The target is Modifier of suppressor tRNAs, from Gualtarvirus, possibly just one domain of it.

Target sequence: MLKENEKYIINGEEYTFTVDVDTSGMFSNPVALFSNGDKIIKVVYSRLSREYYFSEPIDFNIEYSSYGWRHAN

Starting nanobody, numbered sequentially along the chain: QVQLVESGGGSVQAGGSLRLSCAASGQTSSILVLGWFRQAPGKEREGVAALIRSSGRTYYADSVKGRFTVSLDNAKNTVYLQMNSLKPEDTALYYCAAIVLLGQDSSPGDGWDYWGQGTQVTVSA

Co-folded model of the target and the binder:
Amino acid sequence: MLKENEKYIINGEEYTFTVDVDTSGMFSNPVALFSNGDKIIKVVYSRLSREYYFSEPIDFNIEYSSYGWRHAN
Amino acid sequence: QVQLVESGGGSVQAGGSLRLSCAASGQTSSILVLGWFRQAPGKEREGVAALIRSSGRTYYADSVKGRFTVSLDNAKNTVYLQMNSLKPEDTALYYCAAIVLLGQDSSPGDGWDYWGQGTQVTVSA
């Protein structure tokens, strides 16, 4: 599981992970944020479509599970 | 930045119909999902319908399936909610909302970044 305020390497740069409030229901969409002070990368999991949307392409395999956001692989 | 403005609310008798509109302006190319929510007095806000902009796919709360239809006019950046066979329990303040991919615009909670001010729908028995 990804841990809030821990650091991860994405596209060759270090980012701090932030997670939104725990959410449920089909109209709630989990959001993961990664910040390096200059830029924010946003990942949205749509519970409606079961698809992931990214603010930019990333080399970090991420997924949302019932236990939170995780690095897949 | 995205601005959302709802219109089309009003009073109607049970069994009637209304069509709500939500005009989007600003950086509308960043919008991924457009949705309708409602909140009755003393109740929690609940999702009603949503449309995925890229695919045109639509989703509905069980309580409105078969009665409500969400649609999008891309040329006008306007999403609609057609509400048929209205019931008194549909009485609520109806909000338009949008999910966008602008990282700095992220909001807490359920992932919906921008909200309209709402339009009132009142259904009398």

Every structure and outcome here reflects how a prediction model sees the interface, and none comes from an experiment.

Problem. How does the nanobody fare with D105S, which trades an acidic side chain in CDR3 for a small neutral one?

Solution. The mutant underperforms in silico, so the starting sequence remains the working design. D105 has no consistent contact with the target, yet with serine the model cannot place the binder reliably. The contacts do not explain this, though the aspartate may help shape the loop.

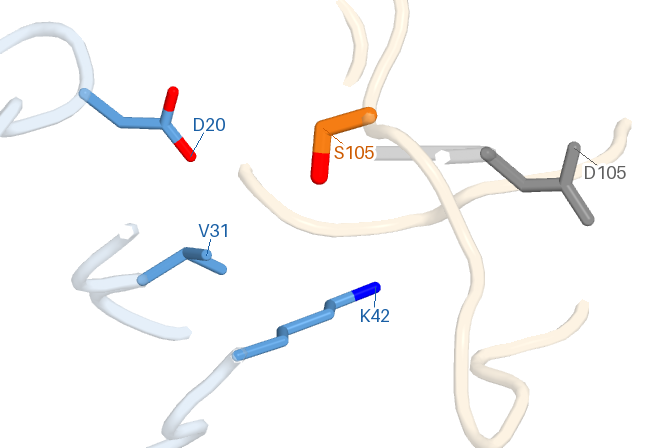
D105S overlaid on the earlier pose near target D20, V31 and K42, with the old side chain gray, the new one orange and target residues blue. These views use one predicted model apiece and draw its polar contacts as dashes; only those that persist from model to model count as bonds in the text.

Problem. What happens when S107F puts an aromatic ring in CDR3?

Solution. It underperforms by a wide margin and is dropped. Binder S107 only grazes target D20, and the phenylalanine mutant has no trustworthy pose. A large hydrophobic ring may be a poor neighbor for that carboxylate, or too bulky for this part of the loop.

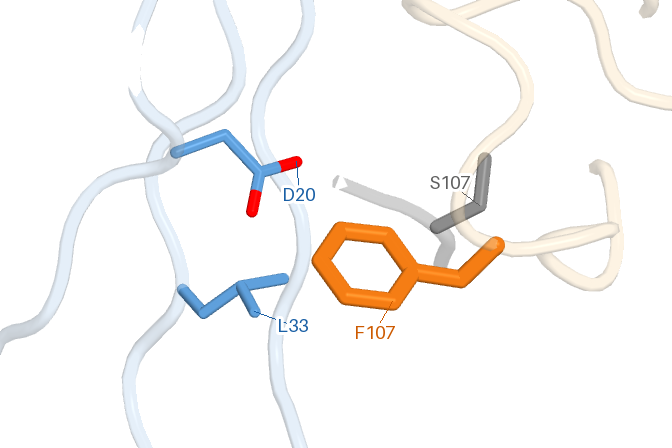
S107F with target D20 and L33.

Problem. L32I moves the branch point of a CDR1 side chain without changing its size. Does that matter?

Solution. Yes: the mutant outperforms the starting sequence in silico and becomes the working design. Isoleucine rests against target Y53, as leucine did, while I52 in the binder's CDR2 gains a contact with target S49. Branching nearer the backbone may seat CDR1 in a way that also brings CDR2 against the target.

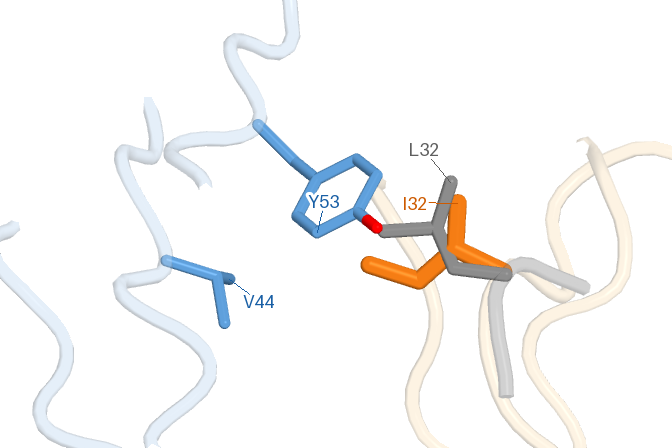
L32I with target V44 and Y53.

Problem. What comes of G103P, which replaces a flexible CDR3 residue with a rigid one?

Solution. The result is about even, and the working design keeps glycine. Binder G103 lightly brushes target L33, I40 and K42, whereas proline brushes only I40. Nearby, binder S107 gains a backbone hydrogen bond to target D20, and binder S106 loses its packing against target L33. These changes may offset each other.

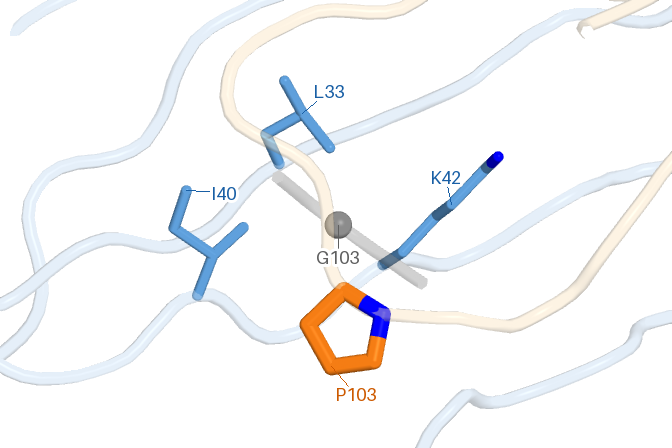
G103P with target L33, I40 and K42.

Problem. How does L101W, a larger hydrophobic residue in CDR3, compare with the working design?

Solution. It badly underperforms, and leucine stays. Binder L101 lies against target Y53 and F54, an aromatic surface well suited to a nonpolar side chain. With tryptophan, no dependable binding pose emerges. The likely reason is that the broad, rigid indole cannot fit where leucine does.

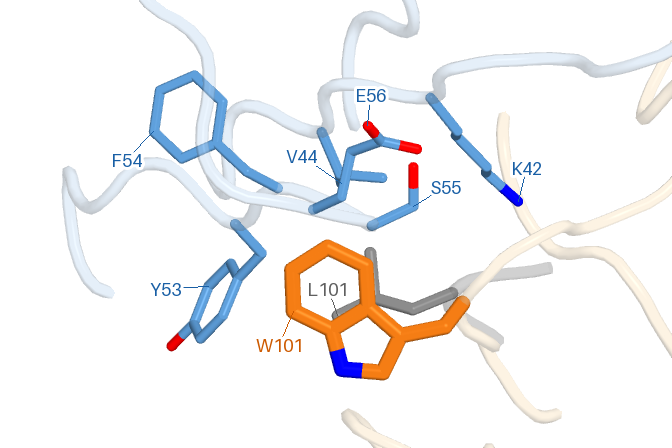
L101W overlaid on the earlier pose, with target K42, V44, Y53, F54, S55 and E56.

Problem. What is the effect of D113Y, an acid-to-aromatic substitution in CDR3?

Solution. The mutant heavily underperforms in silico and is discarded. Binder D113 forms a salt bridge with target K42, which neutral tyrosine cannot reproduce, and the predicted pose becomes uncertain. The charge pair is probably an anchor, although the added bulk could also contribute.

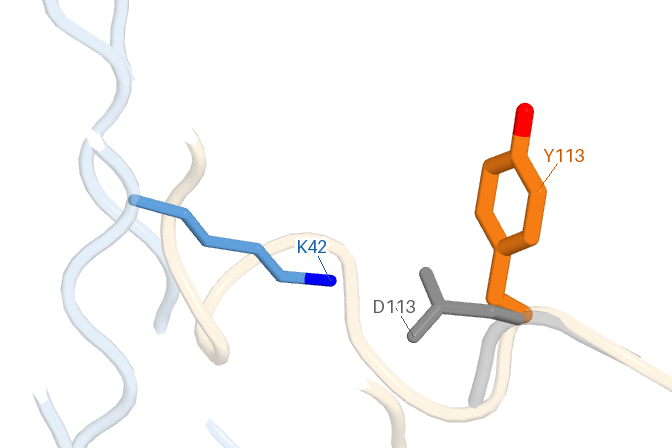
D113Y overlaid on the earlier pose, with target K42.

Problem. How does the binder respond to G111P in CDR3?

Solution. It underperforms severely, so glycine is retained. Binder G111 makes only glancing contact with target N29 and V31, but it sits between binder D110 and W112, which hydrogen-bond to the backbone of target N29 and F27, respectively. The proline mutant cannot be placed with confidence. Proline restricts backbone angles and lacks an amide hydrogen, so it may distort the stretch that presents those bonds.

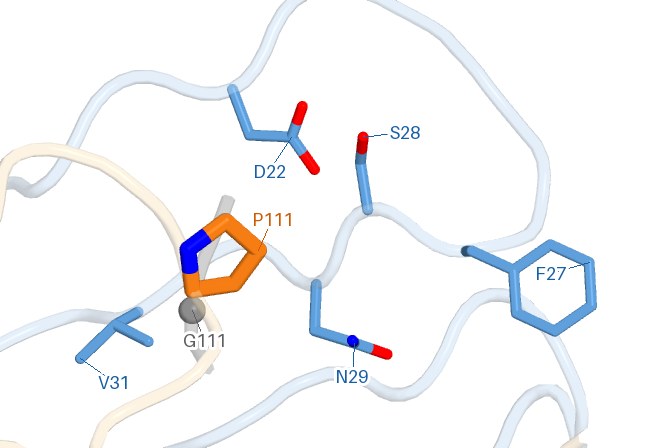
G111P overlaid on the earlier pose, with target D22, F27, S28, N29 and V31.

Problem. I99V trims one carbon from a CDR3 side chain. What follows?

Solution. This mutant outperforms the working design and replaces it, carrying L32I + I99V. Binder I99 presses against target N29 and V44. Valine keeps the hydrophobic contact with V44 and gives up N29, while binder I32 now also reaches V44. The shorter side chain may relieve crowding and let CDR1 settle closer.

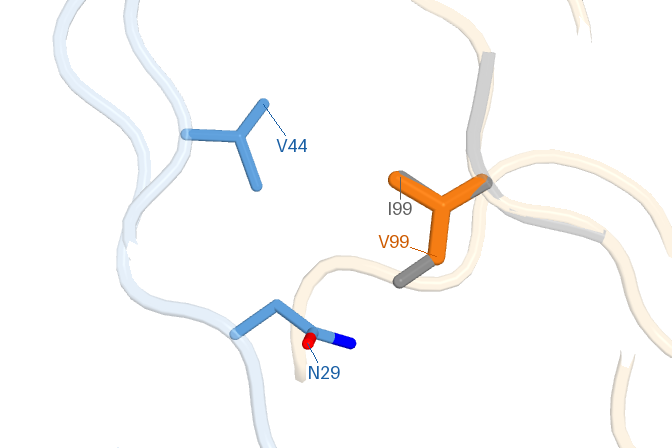
I99V with target N29 and V44.

Problem. What does G103P do in the L32I + I99V background?

Solution. It again performs on a par with the working design and is not adopted. Here binder G103 skims target I40 and K42, while proline packs against target I40 and S55. The ring finds some surface to lean on, but the extra contact brings no clear predicted benefit.

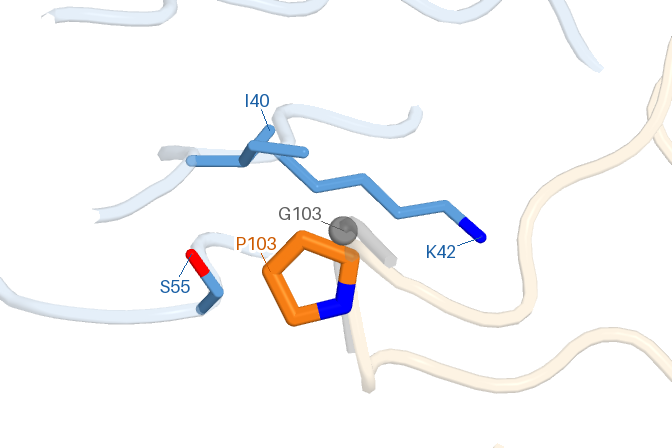
G103P with target I40, K42 and S55.

Problem. How does S107N, a slightly larger polar residue in CDR3, perform?

Solution. It makes little difference in silico, and serine stays. The faint contact between binder S107 and target D20 disappears, and asparagine finds no lasting partner. Taken with S107F, this suggests that the position accepts modest polar side chains more readily than a bulky ring.

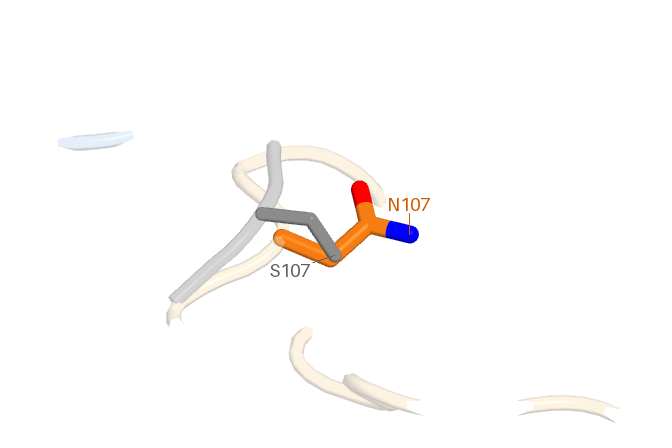
S107N, with no target residue close enough to be drawn.

Problem. What if G103L places a branched hydrophobic side chain in CDR3?

Solution. The mutant underperforms and is set aside. Leucine packs against target I40, where glycine only brushed I40 and K42, but the binder shifts position and its D110 loses contact with target S28. Since compact proline is tolerated here, leucine's longer reach may be what displaces the binder. A local contact can come at the expense of the overall fit.

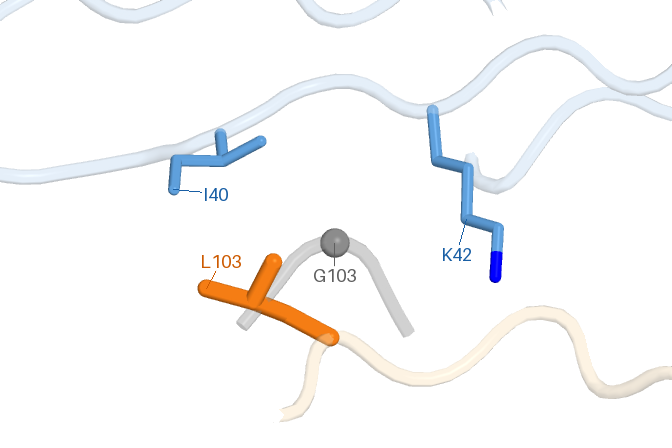
G103L with target I40 and K42.

Problem. G109R adds a long, positively charged side chain to CDR3. How does it compare?

Solution. The two designs are roughly level, so glycine remains. Neither glycine nor arginine holds a regular contact with the target. In the mutant, binder D110 comes close to target D22, a potentially repulsive pairing of negative charges, but the overall result hardly moves.

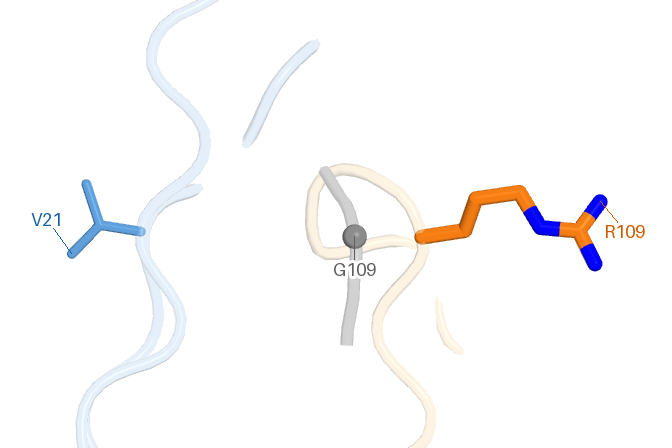
G109R with target V21.

Problem. What does L102W, which enlarges a hydrophobic CDR3 residue, do to the prediction?

Solution. Performance is essentially unchanged, and the substitution is not kept. Binder L102 has only a marginal contact with target K42, and tryptophan has no stable one, while binder L101 loses a contact with target S55. Unlike position 101, position 102 probably points away from the interface and has room for the ring.

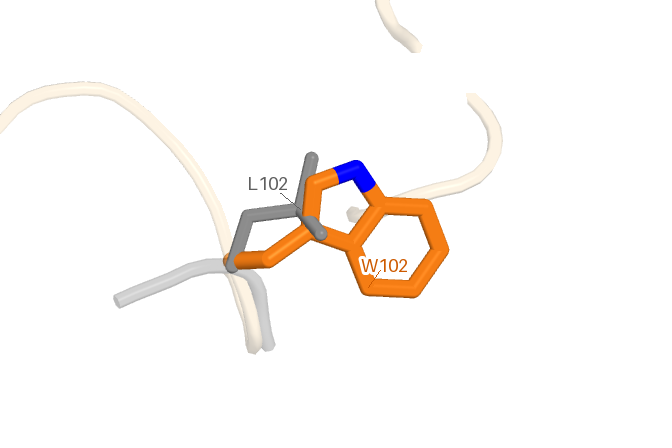
L102W, with no target residue near enough to be drawn.

Problem. How does D110I, which swaps a CDR3 charge for a hydrophobic side chain, turn out?

Solution. It is a near tie, and the working design keeps aspartate. Both residues lie against target S28 and make a backbone-to-backbone hydrogen bond with target N29. Binder G111 gains a backbone hydrogen bond to N29, while binder I32 loses touch with target V44. Position 110 seems to act largely through its main chain, which would explain why its charge is dispensable.

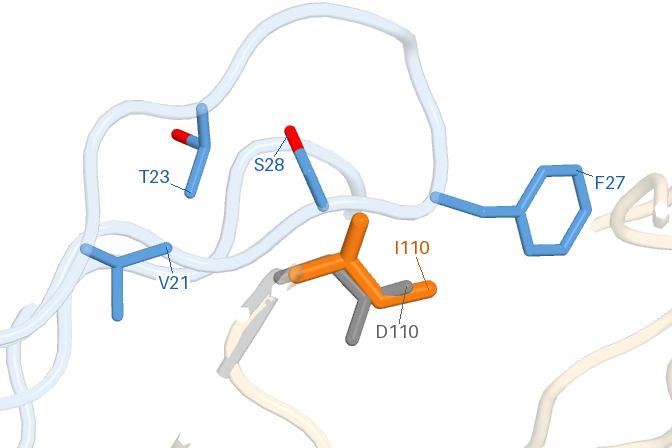
D110I with target V21, T23, F27 and S28.

Problem. What is the result of V99W, a large aromatic substitution in CDR3?

Solution. The mutant drastically underperforms in silico, and valine stays. Binder V99 sits against target V44, but with tryptophan the model finds no convincing arrangement of the complex. If even isoleucine is a little large for this space, an indole probably overfills it.

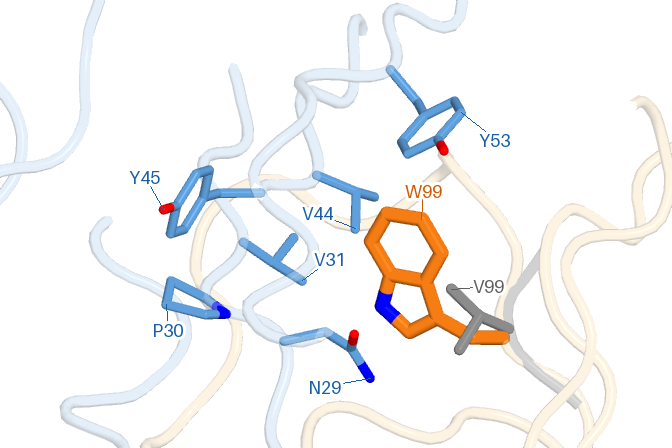
V99W overlaid on the earlier pose, with target N29, P30, V31, V44, Y45 and Y53.

Problem. V33I lengthens a CDR1 side chain by one carbon. How does it fare?

Solution. It outperforms in silico, making L32I + V33I + I99V the working design. Binder V33 has no persistent target contact, whereas isoleucine just reaches target N29 and S46. Binder I32 meanwhile loses its contact with target V44. The extra carbon may fill a small gap, but such light contacts explain the gain only in part.

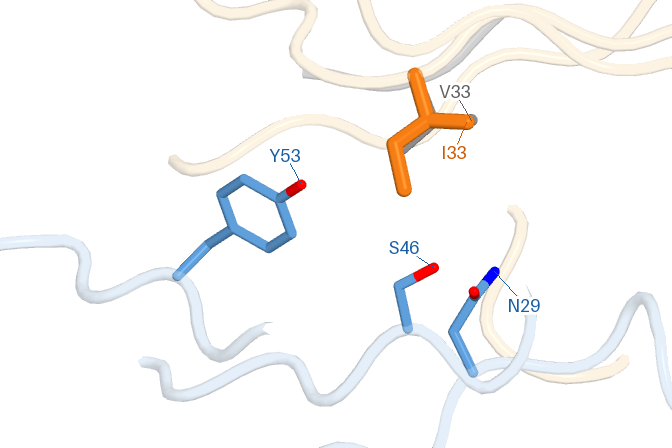
V33I with target N29, S46 and Y53.

Problem. How does V99L, a longer aliphatic side chain in CDR3, compare?

Solution. It underperforms, so valine is kept. Leucine retains the contact with target V44 and adds one with target N29, the same partners that isoleucine had. Valine does better than isoleucine, leucine and tryptophan in their respective comparisons, which points to a tight space where more contact does not mean a better fit.

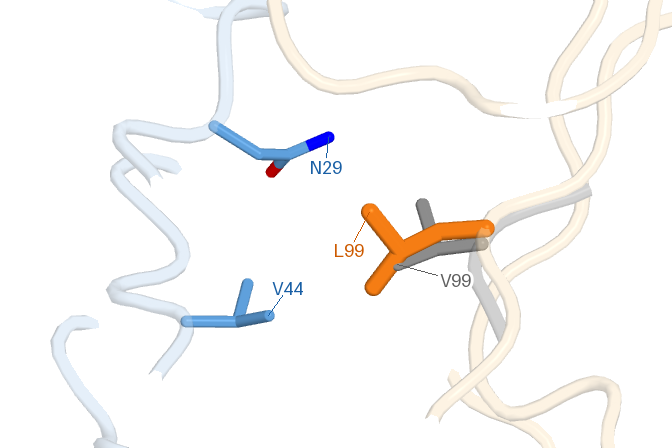
V99L with target N29 and V44.

The best design overall carries L32I + V33I + I99V. It far outperforms the starting nanobody in silico, and its interface is predicted with confidence.

Final sequence: QVQLVESGGGSVQAGGSLRLSCAASGQTSSIIILGWFRQAPGKEREGVAALIRSSGRTYYADSVKGRFTVSLDNAKNTVYLQMNSLKPEDTALYYCAAVVLLGQDSSPGDGWDYWGQGTQVTVSA

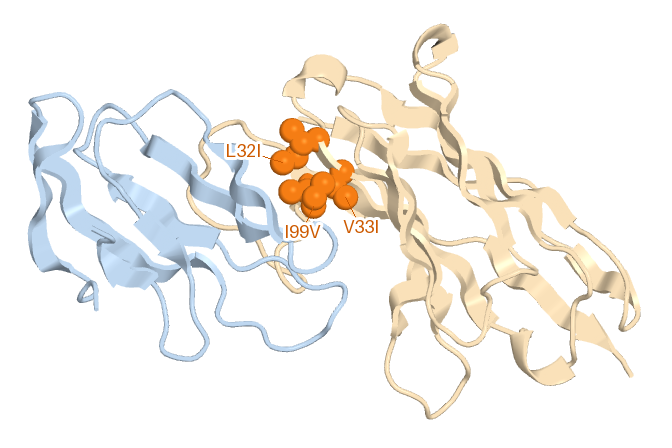
The final complex, with the target pale blue, the binder pale orange and the side chains that differ from the start as orange spheres.

For this target, the predictions favor closely fitted aliphatic side chains against its strands: isoleucine at binder position 32 against target Y53, valine at 99 against target V44, and leucine at 101 against target Y53, F54 and S55. Isoleucine is also preferred to valine at binder position 33.

Target K42 is the polar focus of the modelled interface. It forms a salt bridge with binder D113, where an acidic side chain appears important, and hydrogen bonds with binder S107 and the backbone of binder V100. The target's F27 to N29 loop is held by backbone hydrogen bonds to binder D110 and W112, with glycine favored over proline between them. Binder F37 and A50 pack against target F27, binder I52 and Y59 meet target S49, and Y59 also covers target L48, although these binder positions are untested.

The predictions argue against side chains larger than valine at binder position 99, bulky aromatics at 101, 107 and 113, leucine at 103, proline at 111 and serine at 105. Positions 102, 109 and 110 tolerate the substitutions tried but gain nothing from them. What they favor most is small adjustments of hydrophobic shape that leave the polar anchors in place.